# Side-chain requirements of a nanobody interface with a PepSY domain

The target is a PepSY domain-containing protein from Gammaproteobacteria. The site considered here spans the end of a helix, several β-strands and their adjoining loops, and the binder is a 112-residue nanobody.

Target sequence: MIKQSLLVLLTALASTQALASAKCEEHPEAERLHPLEMQKKIVNEYGFAIKKFQNSGNCYEIYGWGLNDDKSKYVQIEVYFDTKTGAIVKKEIED

Starting nanobody sequence: EVQLVESGGGLVQAGGSLRLSCVASGIIFPATPLAWYRQPPGNERDWVATIAGGRTLYADSVKGRFTVSRDNAKNTLYLQMNSLEPEDTATYYCWDFFNEIWGQGTLVTVSS

Computed backbone of the complex, before any changes:
């Protein structure tokens, strides 16, 4: 009876694991790269083409295109960046 | 509506040069990543070159021979092709990454 309410709380804690998909370090807003500067870095330094740029949890995130491993073609990618350093935290190929 | 129109294709002898143009409409040209692809007869479409922001990227097979550039005032993407080889024979397309559209293509034939 009362113990079933505790199981509901445990399942609510399990939903916080879905929020852990935001794997970037949290930075105060004043320490973050400005979004325009981040997008310039993404294009000019990483060579990605940007379709969409957004905040995603503690990350900057893009959907776009980048060269595959052997540099023979562009593939669709999703990439997460640290908001202070602009370093790649996670890169996924969606093709 | 976004449109890409390629031109400048034709017949050229091996070792020659050719300049392709791609006129874009309906886009904010300086911000849009654009690319050249080519489709050799009977083959799949292959990436050639990309221009995005201040960066240009080239397929290994064309490095040192091809140069991609853009003229923002004319909304035009260029491909300068030098030292052409018979294997460069293809229909050349421009591609808009943001809008995911192709142009109609322009045929380049390199004779030996």
């Amino acid at each position: 009876m009362i113990k079933q309410s505790l199981l509901v709380l445990l399942t609510a804690l399990a939903s916080t694991q879905a929020l852990a998909s935001a794997k970037c370090e949290e930075h105060p807003e004043a320490e973050r790269l400005h979004p325009l500067e981040m997008q310039k870095k993404i294009v000019n330094e990483y060579g990605f083409a940007i379709k969409k740029f957004q905040n995603s949890g503690n990350c900057y995130e893009i959907y776009g295109w980048g060269l595959n491993d052997d540099k023979s073609k562009y593939v669709q990618i999703e990439v997460y960046f640290d908001t202070k350093t602009g370093a790649i935290v996670k890169k996924e190929i969606e093709d | 509506e976004v449109q890409l129109v390629e031109s400048g294709g034709g017949l050229v002898q091996a070792g020659g040069s050719l300049r392709l143009s791609c006129v874009a409409s309906g886009i904010i040209f300086p911000a849009t990543p654009l690319a050249w692809y080519r489709q050799p007869p009977g083959n799949e479409r292959d990436w050639v070159a990309t221009i995005a922001g201040g960066r240009t990227l080239y397929a290994d097979s064309v490095k040192g021979r091809f140069t991609v550039s853009r003229d923002n005032a004319k909304n035009t993407l260029y491909l300068q092709m030098n030292s052409l080889e018979p294997e460069d024979t293809a229909t050349y397309y421009c591609w808009d990454f943001f809008n995911e559209i192709w142009g109609q293509g322009t045929l380049v034939t390199v004779s030996s």

Residues are numbered sequentially along each chain, not by an antibody numbering scheme. All structures, and all effects of changing the sequence, are inferred from computation rather than measured. Each round makes one substitution in the best design so far, called the parent, and is judged against it.

## Round 1: G53S

G53S, in CDR2, is predicted to diminish binding. The parent's glycine only grazes target V43 and N44, and the serine variant cannot be placed confidently. Glycine may supply a backbone conformation this loop needs, but the contacts do not settle the cause.

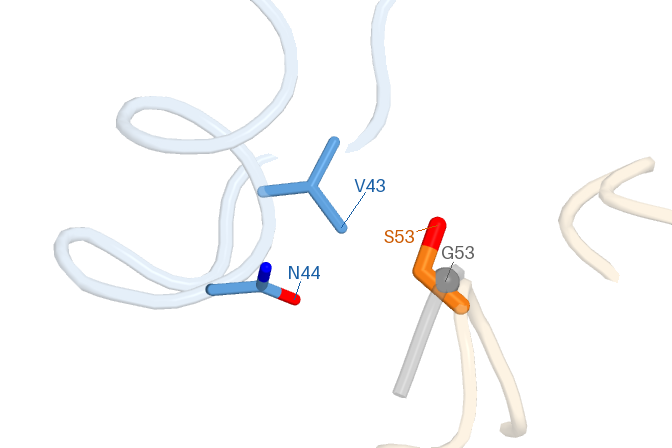
G53S near target V43 and N44, with the old side chain in gray, the new one in orange and target residues in blue. Throughout, dashed lines are the polar contacts of just the one model drawn; a bond that most other predictions lack is treated as absent in the text.

## Round 2: F98N

With F98N, in CDR3, computed binding goes down. The phenylalanine lies lightly against target I50 and K51, whereas asparagine yields no reliable pose. A large ring may contribute more here than such slight contact suggests.

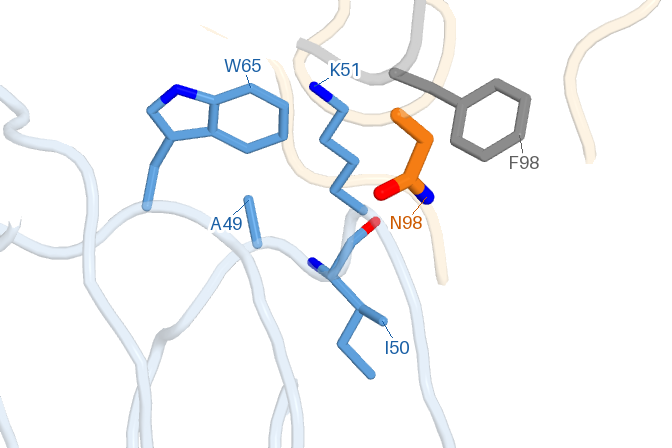
F98N with target A49, I50, K51 and W65.

## Round 3: F97R

The CDR3 substitution F97R is disfavored by the calculation. F97 nestles against target A49, W65 and Y74, a largely nonpolar patch. Arginine leaves the docking uncertain, plausibly because a flexible, charged chain replaces a flat ring poorly.

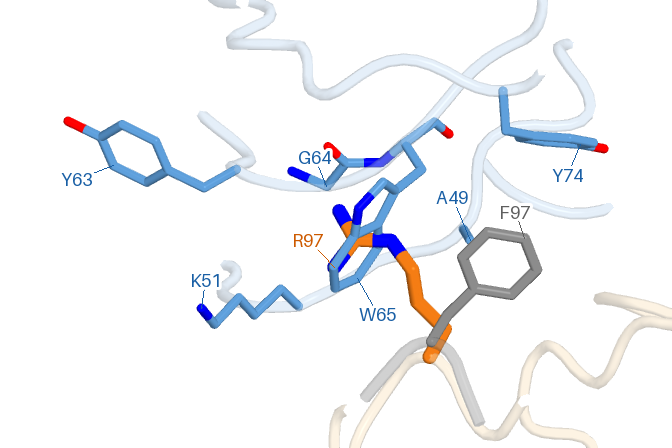
F97R laid onto the parent's pose, with target residues including A49, W65 and Y74.

## Round 4: R55G

Computed binding falls with R55G, in CDR2. The arginine rests against target N44 and G47 and hydrogen-bonds to the backbone of E45, where the helix ends. Glycine has no side chain to do either, which may explain why no dependable pose emerges.

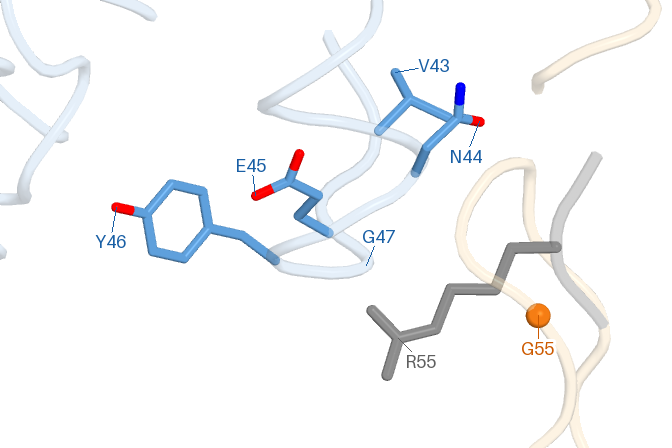
R55G beside target V43 through G47.

## Round 5: F97N

F97N is predicted to diminish binding. A small polar amide replaces the ring that covers target A49, W65 and Y74, and the complex is no longer modelled with confidence. Removing nonpolar surface appears costly even when no charge is introduced.

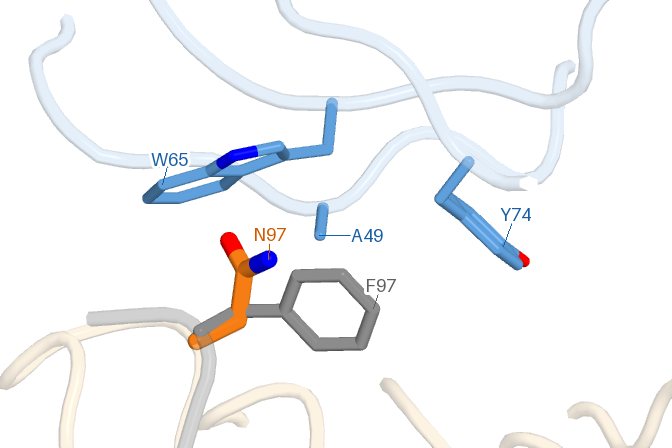
F97N superimposed on the parent's pose, with target A49, W65 and Y74.

## Round 6: E100S

The calculation disfavors E100S, in CDR3. The glutamate forms a salt bridge with target K51 and leans on W65. Serine, which gives no trustworthy pose, is uncharged and probably too short to maintain either interaction.

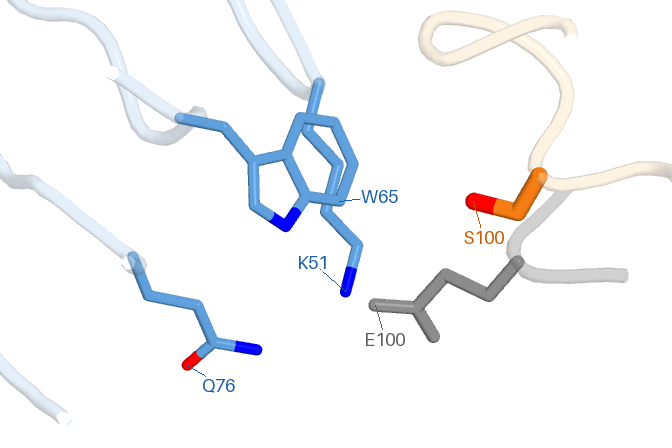
E100S with target K51, W65 and Q76.

## Round 7: T50D

T50D, in CDR2, sends computed binding down. The threonine sits against target Y74, while the aspartate variant has no well-defined placement. A carboxylate is expensive to strip of water and likely suits this aromatic neighbor less than threonine does.

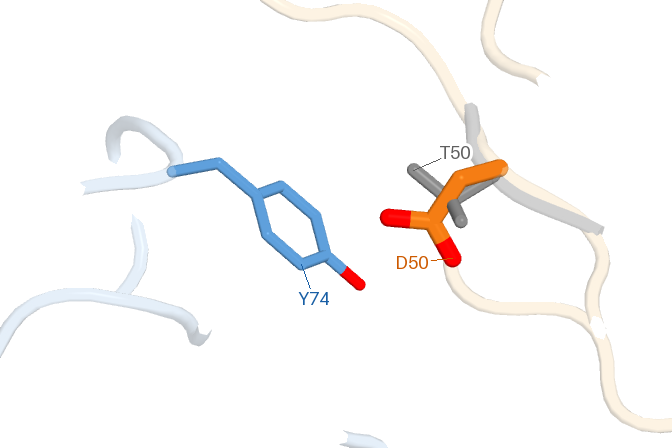
T50D laid onto the parent's pose, beside target Y74.

## Round 8: L57I

L57I, in CDR2, leaves computed binding essentially unchanged. Leucine brushes target G47 and Y74, and isoleucine does the same while also just reaching L67. This peripheral position seems indifferent to the two isomers, and the parent keeps its leucine.

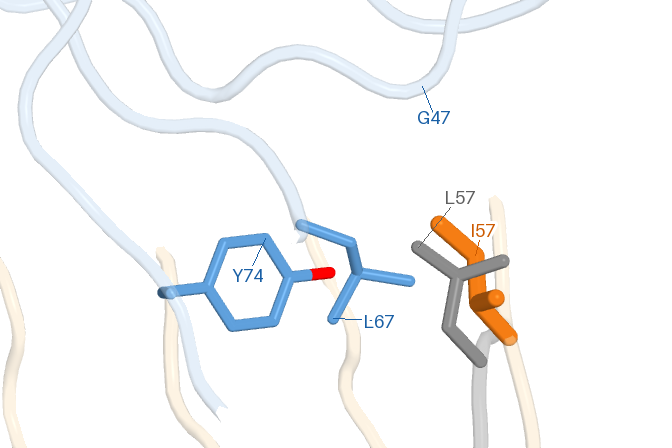
L57I with target G47, L67 and Y74.

## Round 9: F97L

With F97L, computed binding declines. Leucine preserves the hydrophobic character of the side chain facing target A49, W65 and Y74, yet gives no confident pose. Hydrophobicity alone is apparently insufficient, and phenylalanine's size and flatness may matter.

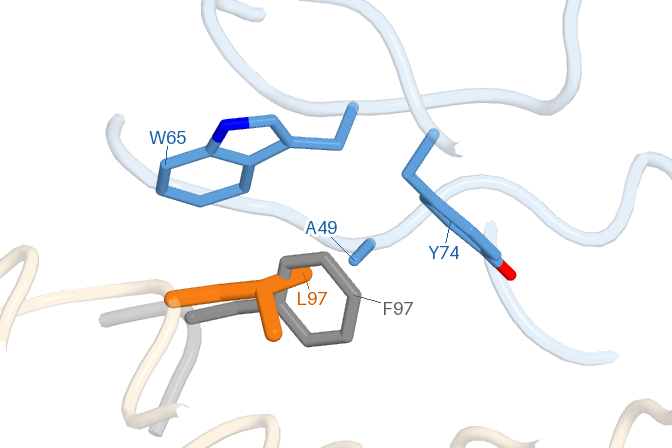
F97L with target A49, W65 and Y74.

## Round 10: E100H

E100H is predicted to diminish binding. Histidine could in principle stack on target W65, but it lacks the negative charge that pairs with K51, and the variant's pose is uncertain. Together with the serine result, this suggests that the parent benefits from an acid here.

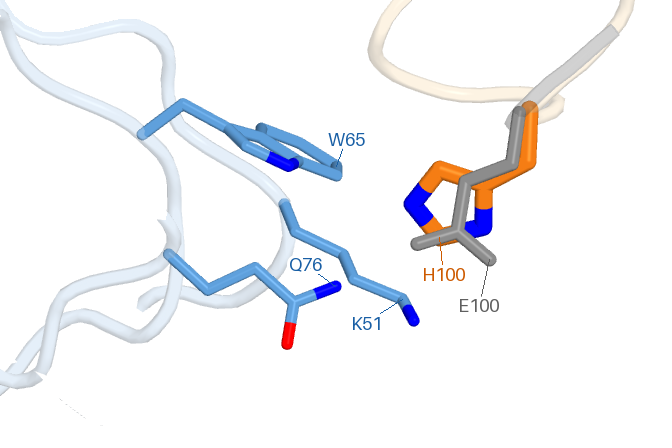
E100H superimposed on the parent's pose, with target K51, W65 and Q76.

## Round 11: F97D

F97D is disfavored by the calculation. Aspartate removes the ring packed against target A49, W65 and Y74, and no reliable complex results. As with arginine, a charge seems ill suited to this patch.

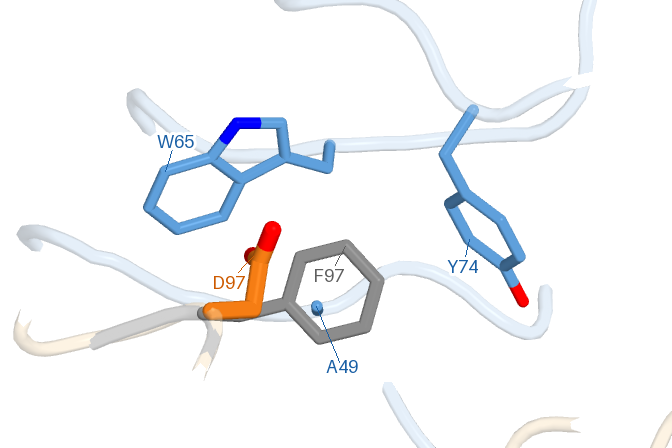
F97D laid onto the parent's pose, with target A49, W65 and Y74.

## Round 12: F97I

Computed binding goes down with F97I. Like leucine, isoleucine leaves the nanobody without a secure placement. Its β-branched side chain probably cannot reproduce the broad face that phenylalanine presents to target A49, W65 and Y74. The starting design remains the parent.

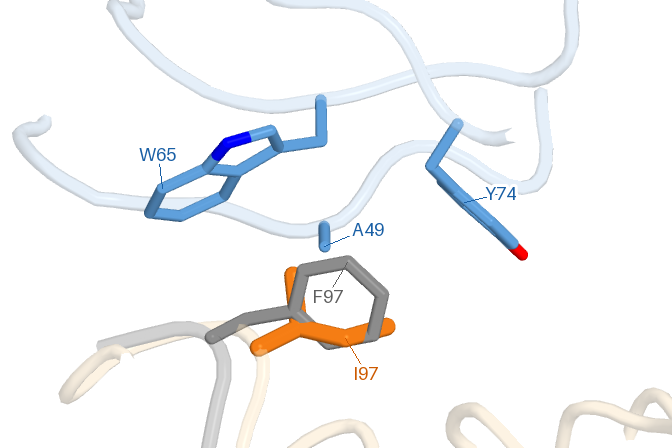
F97I with target A49, W65 and Y74.

## Round 13: A31L

A31L, in CDR1, is predicted to boost binding. Alanine makes no consistent contact, whereas the longer leucine reaches target K40, whose hydrocarbon stem offers a nonpolar surface. Elsewhere, the backbone of binder F98 gains a hydrogen bond to target K51, so the benefit may be partly indirect. This variant becomes the parent.

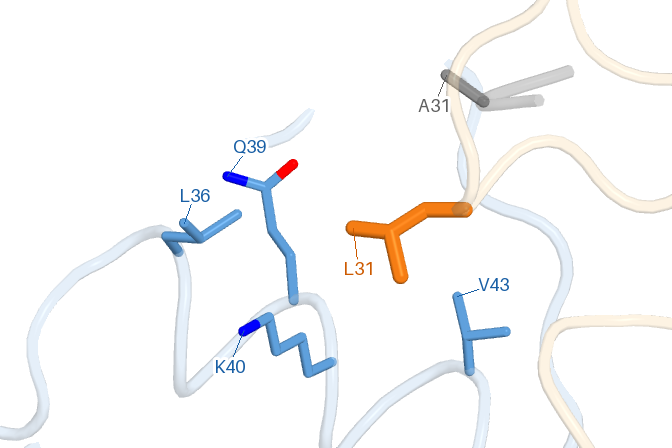
A31L with target L36, Q39, K40 and V43.

## Round 14: A52N

With A52N, in CDR2, computed binding goes up sharply. Alanine merely skims target V43 and N44, but asparagine hydrogen-bonds to the backbone of target F48, plausibly anchoring CDR2 beside the helix.

Contacts also change farther away. In the binder's framework, Y37 now packs against target K73 and hydrogen-bonds to the backbone of Y74, while W47 reaches target K71. Binder L31 loses its contact with target K40, and target K51 loses both its hydrogen bond to binder F98 and its salt bridge to E100. The large gain therefore probably reflects a resettling of the interface as well as the new bond. A52N is carried forward alongside A31L.

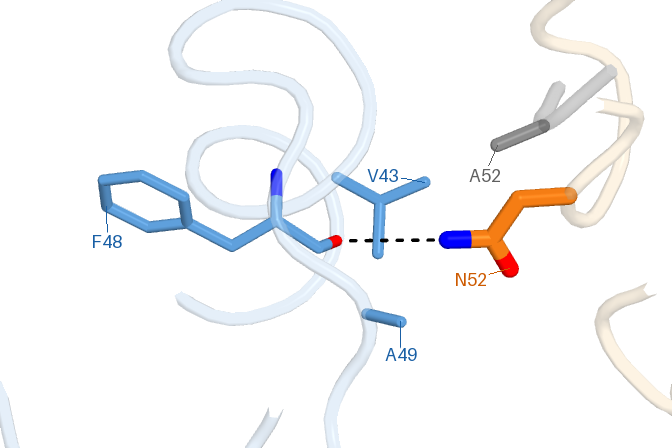
A52N with target V43, F48 and A49.

## Round 15: F98W

The CDR3 substitution F98W is favored by the calculation. In the current parent, F98 lies against target W65. Tryptophan keeps that packing and adds a hydrogen bond to the backbone of target I50, presumably through its indole NH. Binder E100 meanwhile gives up a hydrogen bond to target Q76 and regains its K51 salt bridge and W65 contact.

Since asparagine fared worse at position 98 in the starting design, a hydrogen-bond donor seems to help when it comes with a large ring. F98W joins the parent.

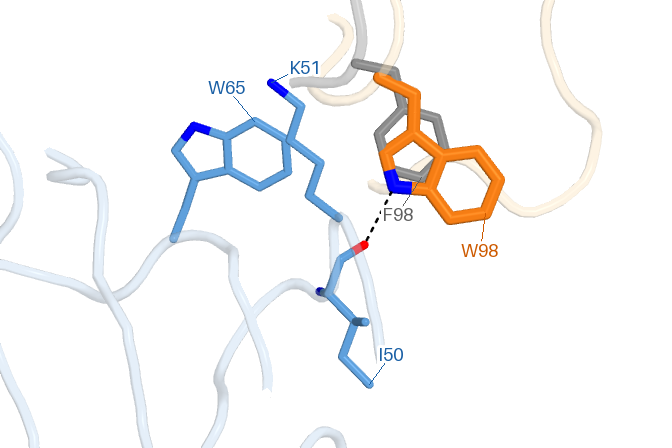
F98W with target I50, K51 and W65.

## Round 16: N99E

N99E, in CDR3, has no appreciable effect on computed binding. Neither side chain makes lasting contact with the target, so the added charge appears to find no partner. The parent retains asparagine.

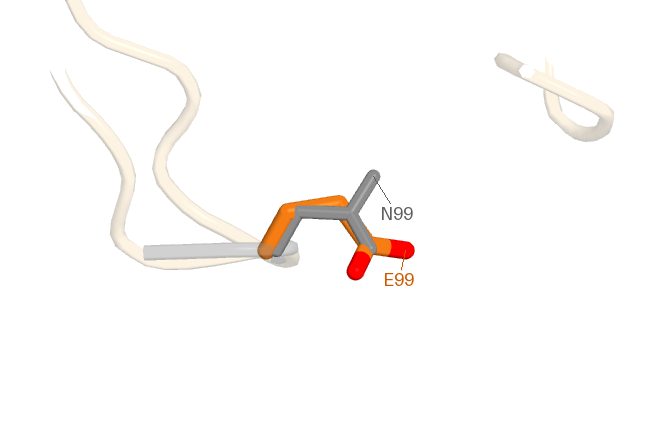
N99E, with no target residue close enough to be drawn.

## Round 17: F97Y

F97Y, in CDR3, is predicted to diminish binding greatly. Tyrosine adds only a hydroxyl to the ring held against target A49, W65 and Y74, yet the confident pose is lost. The patch may offer that group neither room nor a hydrogen-bonding partner. The substitution is discarded.

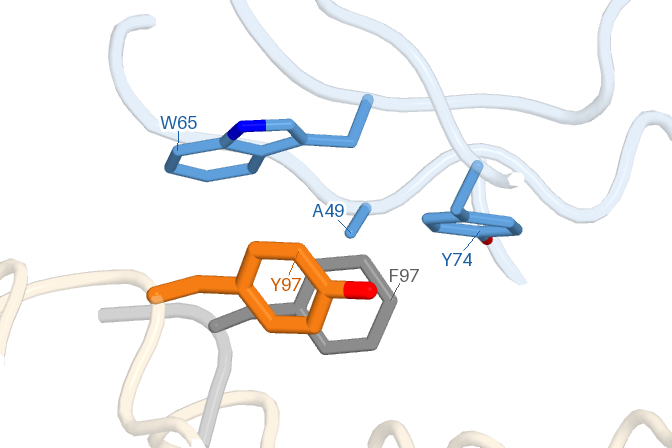
F97Y with target A49, W65 and Y74.

## The resulting design

The best design comes from round 15 and carries A31L, A52N and F98W. Its interface is modelled with confidence, and its predicted binding is far better than that of the starting nanobody.

Final nanobody sequence: EVQLVESGGGLVQAGGSLRLSCVASGIIFPLTPLAWYRQPPGNERDWVATINGGRTLYADSVKGRFTVSRDNAKNTLYLQMNSLEPEDTATYYCWDFWNEIWGQGTLVTVSS

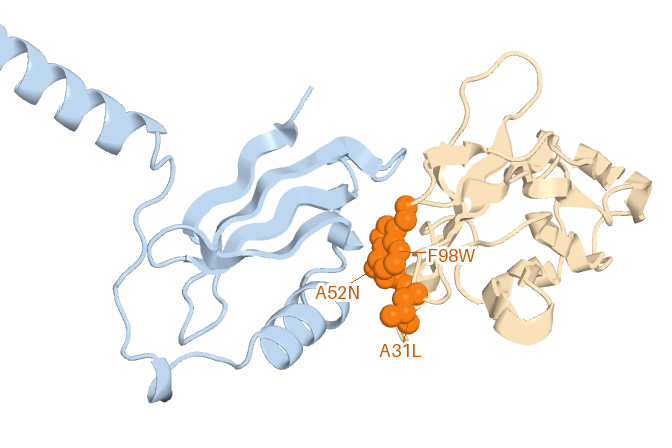
The whole final complex, with the target in pale blue, the binder in pale orange and the side chains that differ from the start as orange spheres.

## What the target asks of a binder

In CDR3, the predictions favor phenylalanine at 97 against target A49, W65 and Y74, preferring it to every charged, polar, aliphatic or aromatic alternative tried. They favor tryptophan at 98, which combines packing on target W65 with a bond to the I50 backbone, and glutamate at 100, opposite target K51.

In CDR2, they favor side chains that hydrogen-bond to the target's backbone: asparagine at 52 for F48, and arginine at 55, which ends up bonded to N44. Threonine at 50 both packs against and hydrogen-bonds to target Y74.

Binder P33 covers target A49, and framework residues Y37 and W47 engage target L67 and the stretch from K71 to Y74, though none of these binder positions is varied here. Leucine is favored at 31, but its direct contact does not persist. Positions 57 and 99 tolerate the substitutions tried without gaining from them.

The calculation argues against replacing F97, even conservatively, and against aspartate at 50, serine in place of G53, glycine at 55, asparagine at 98, and serine or histidine in place of the acid at 100.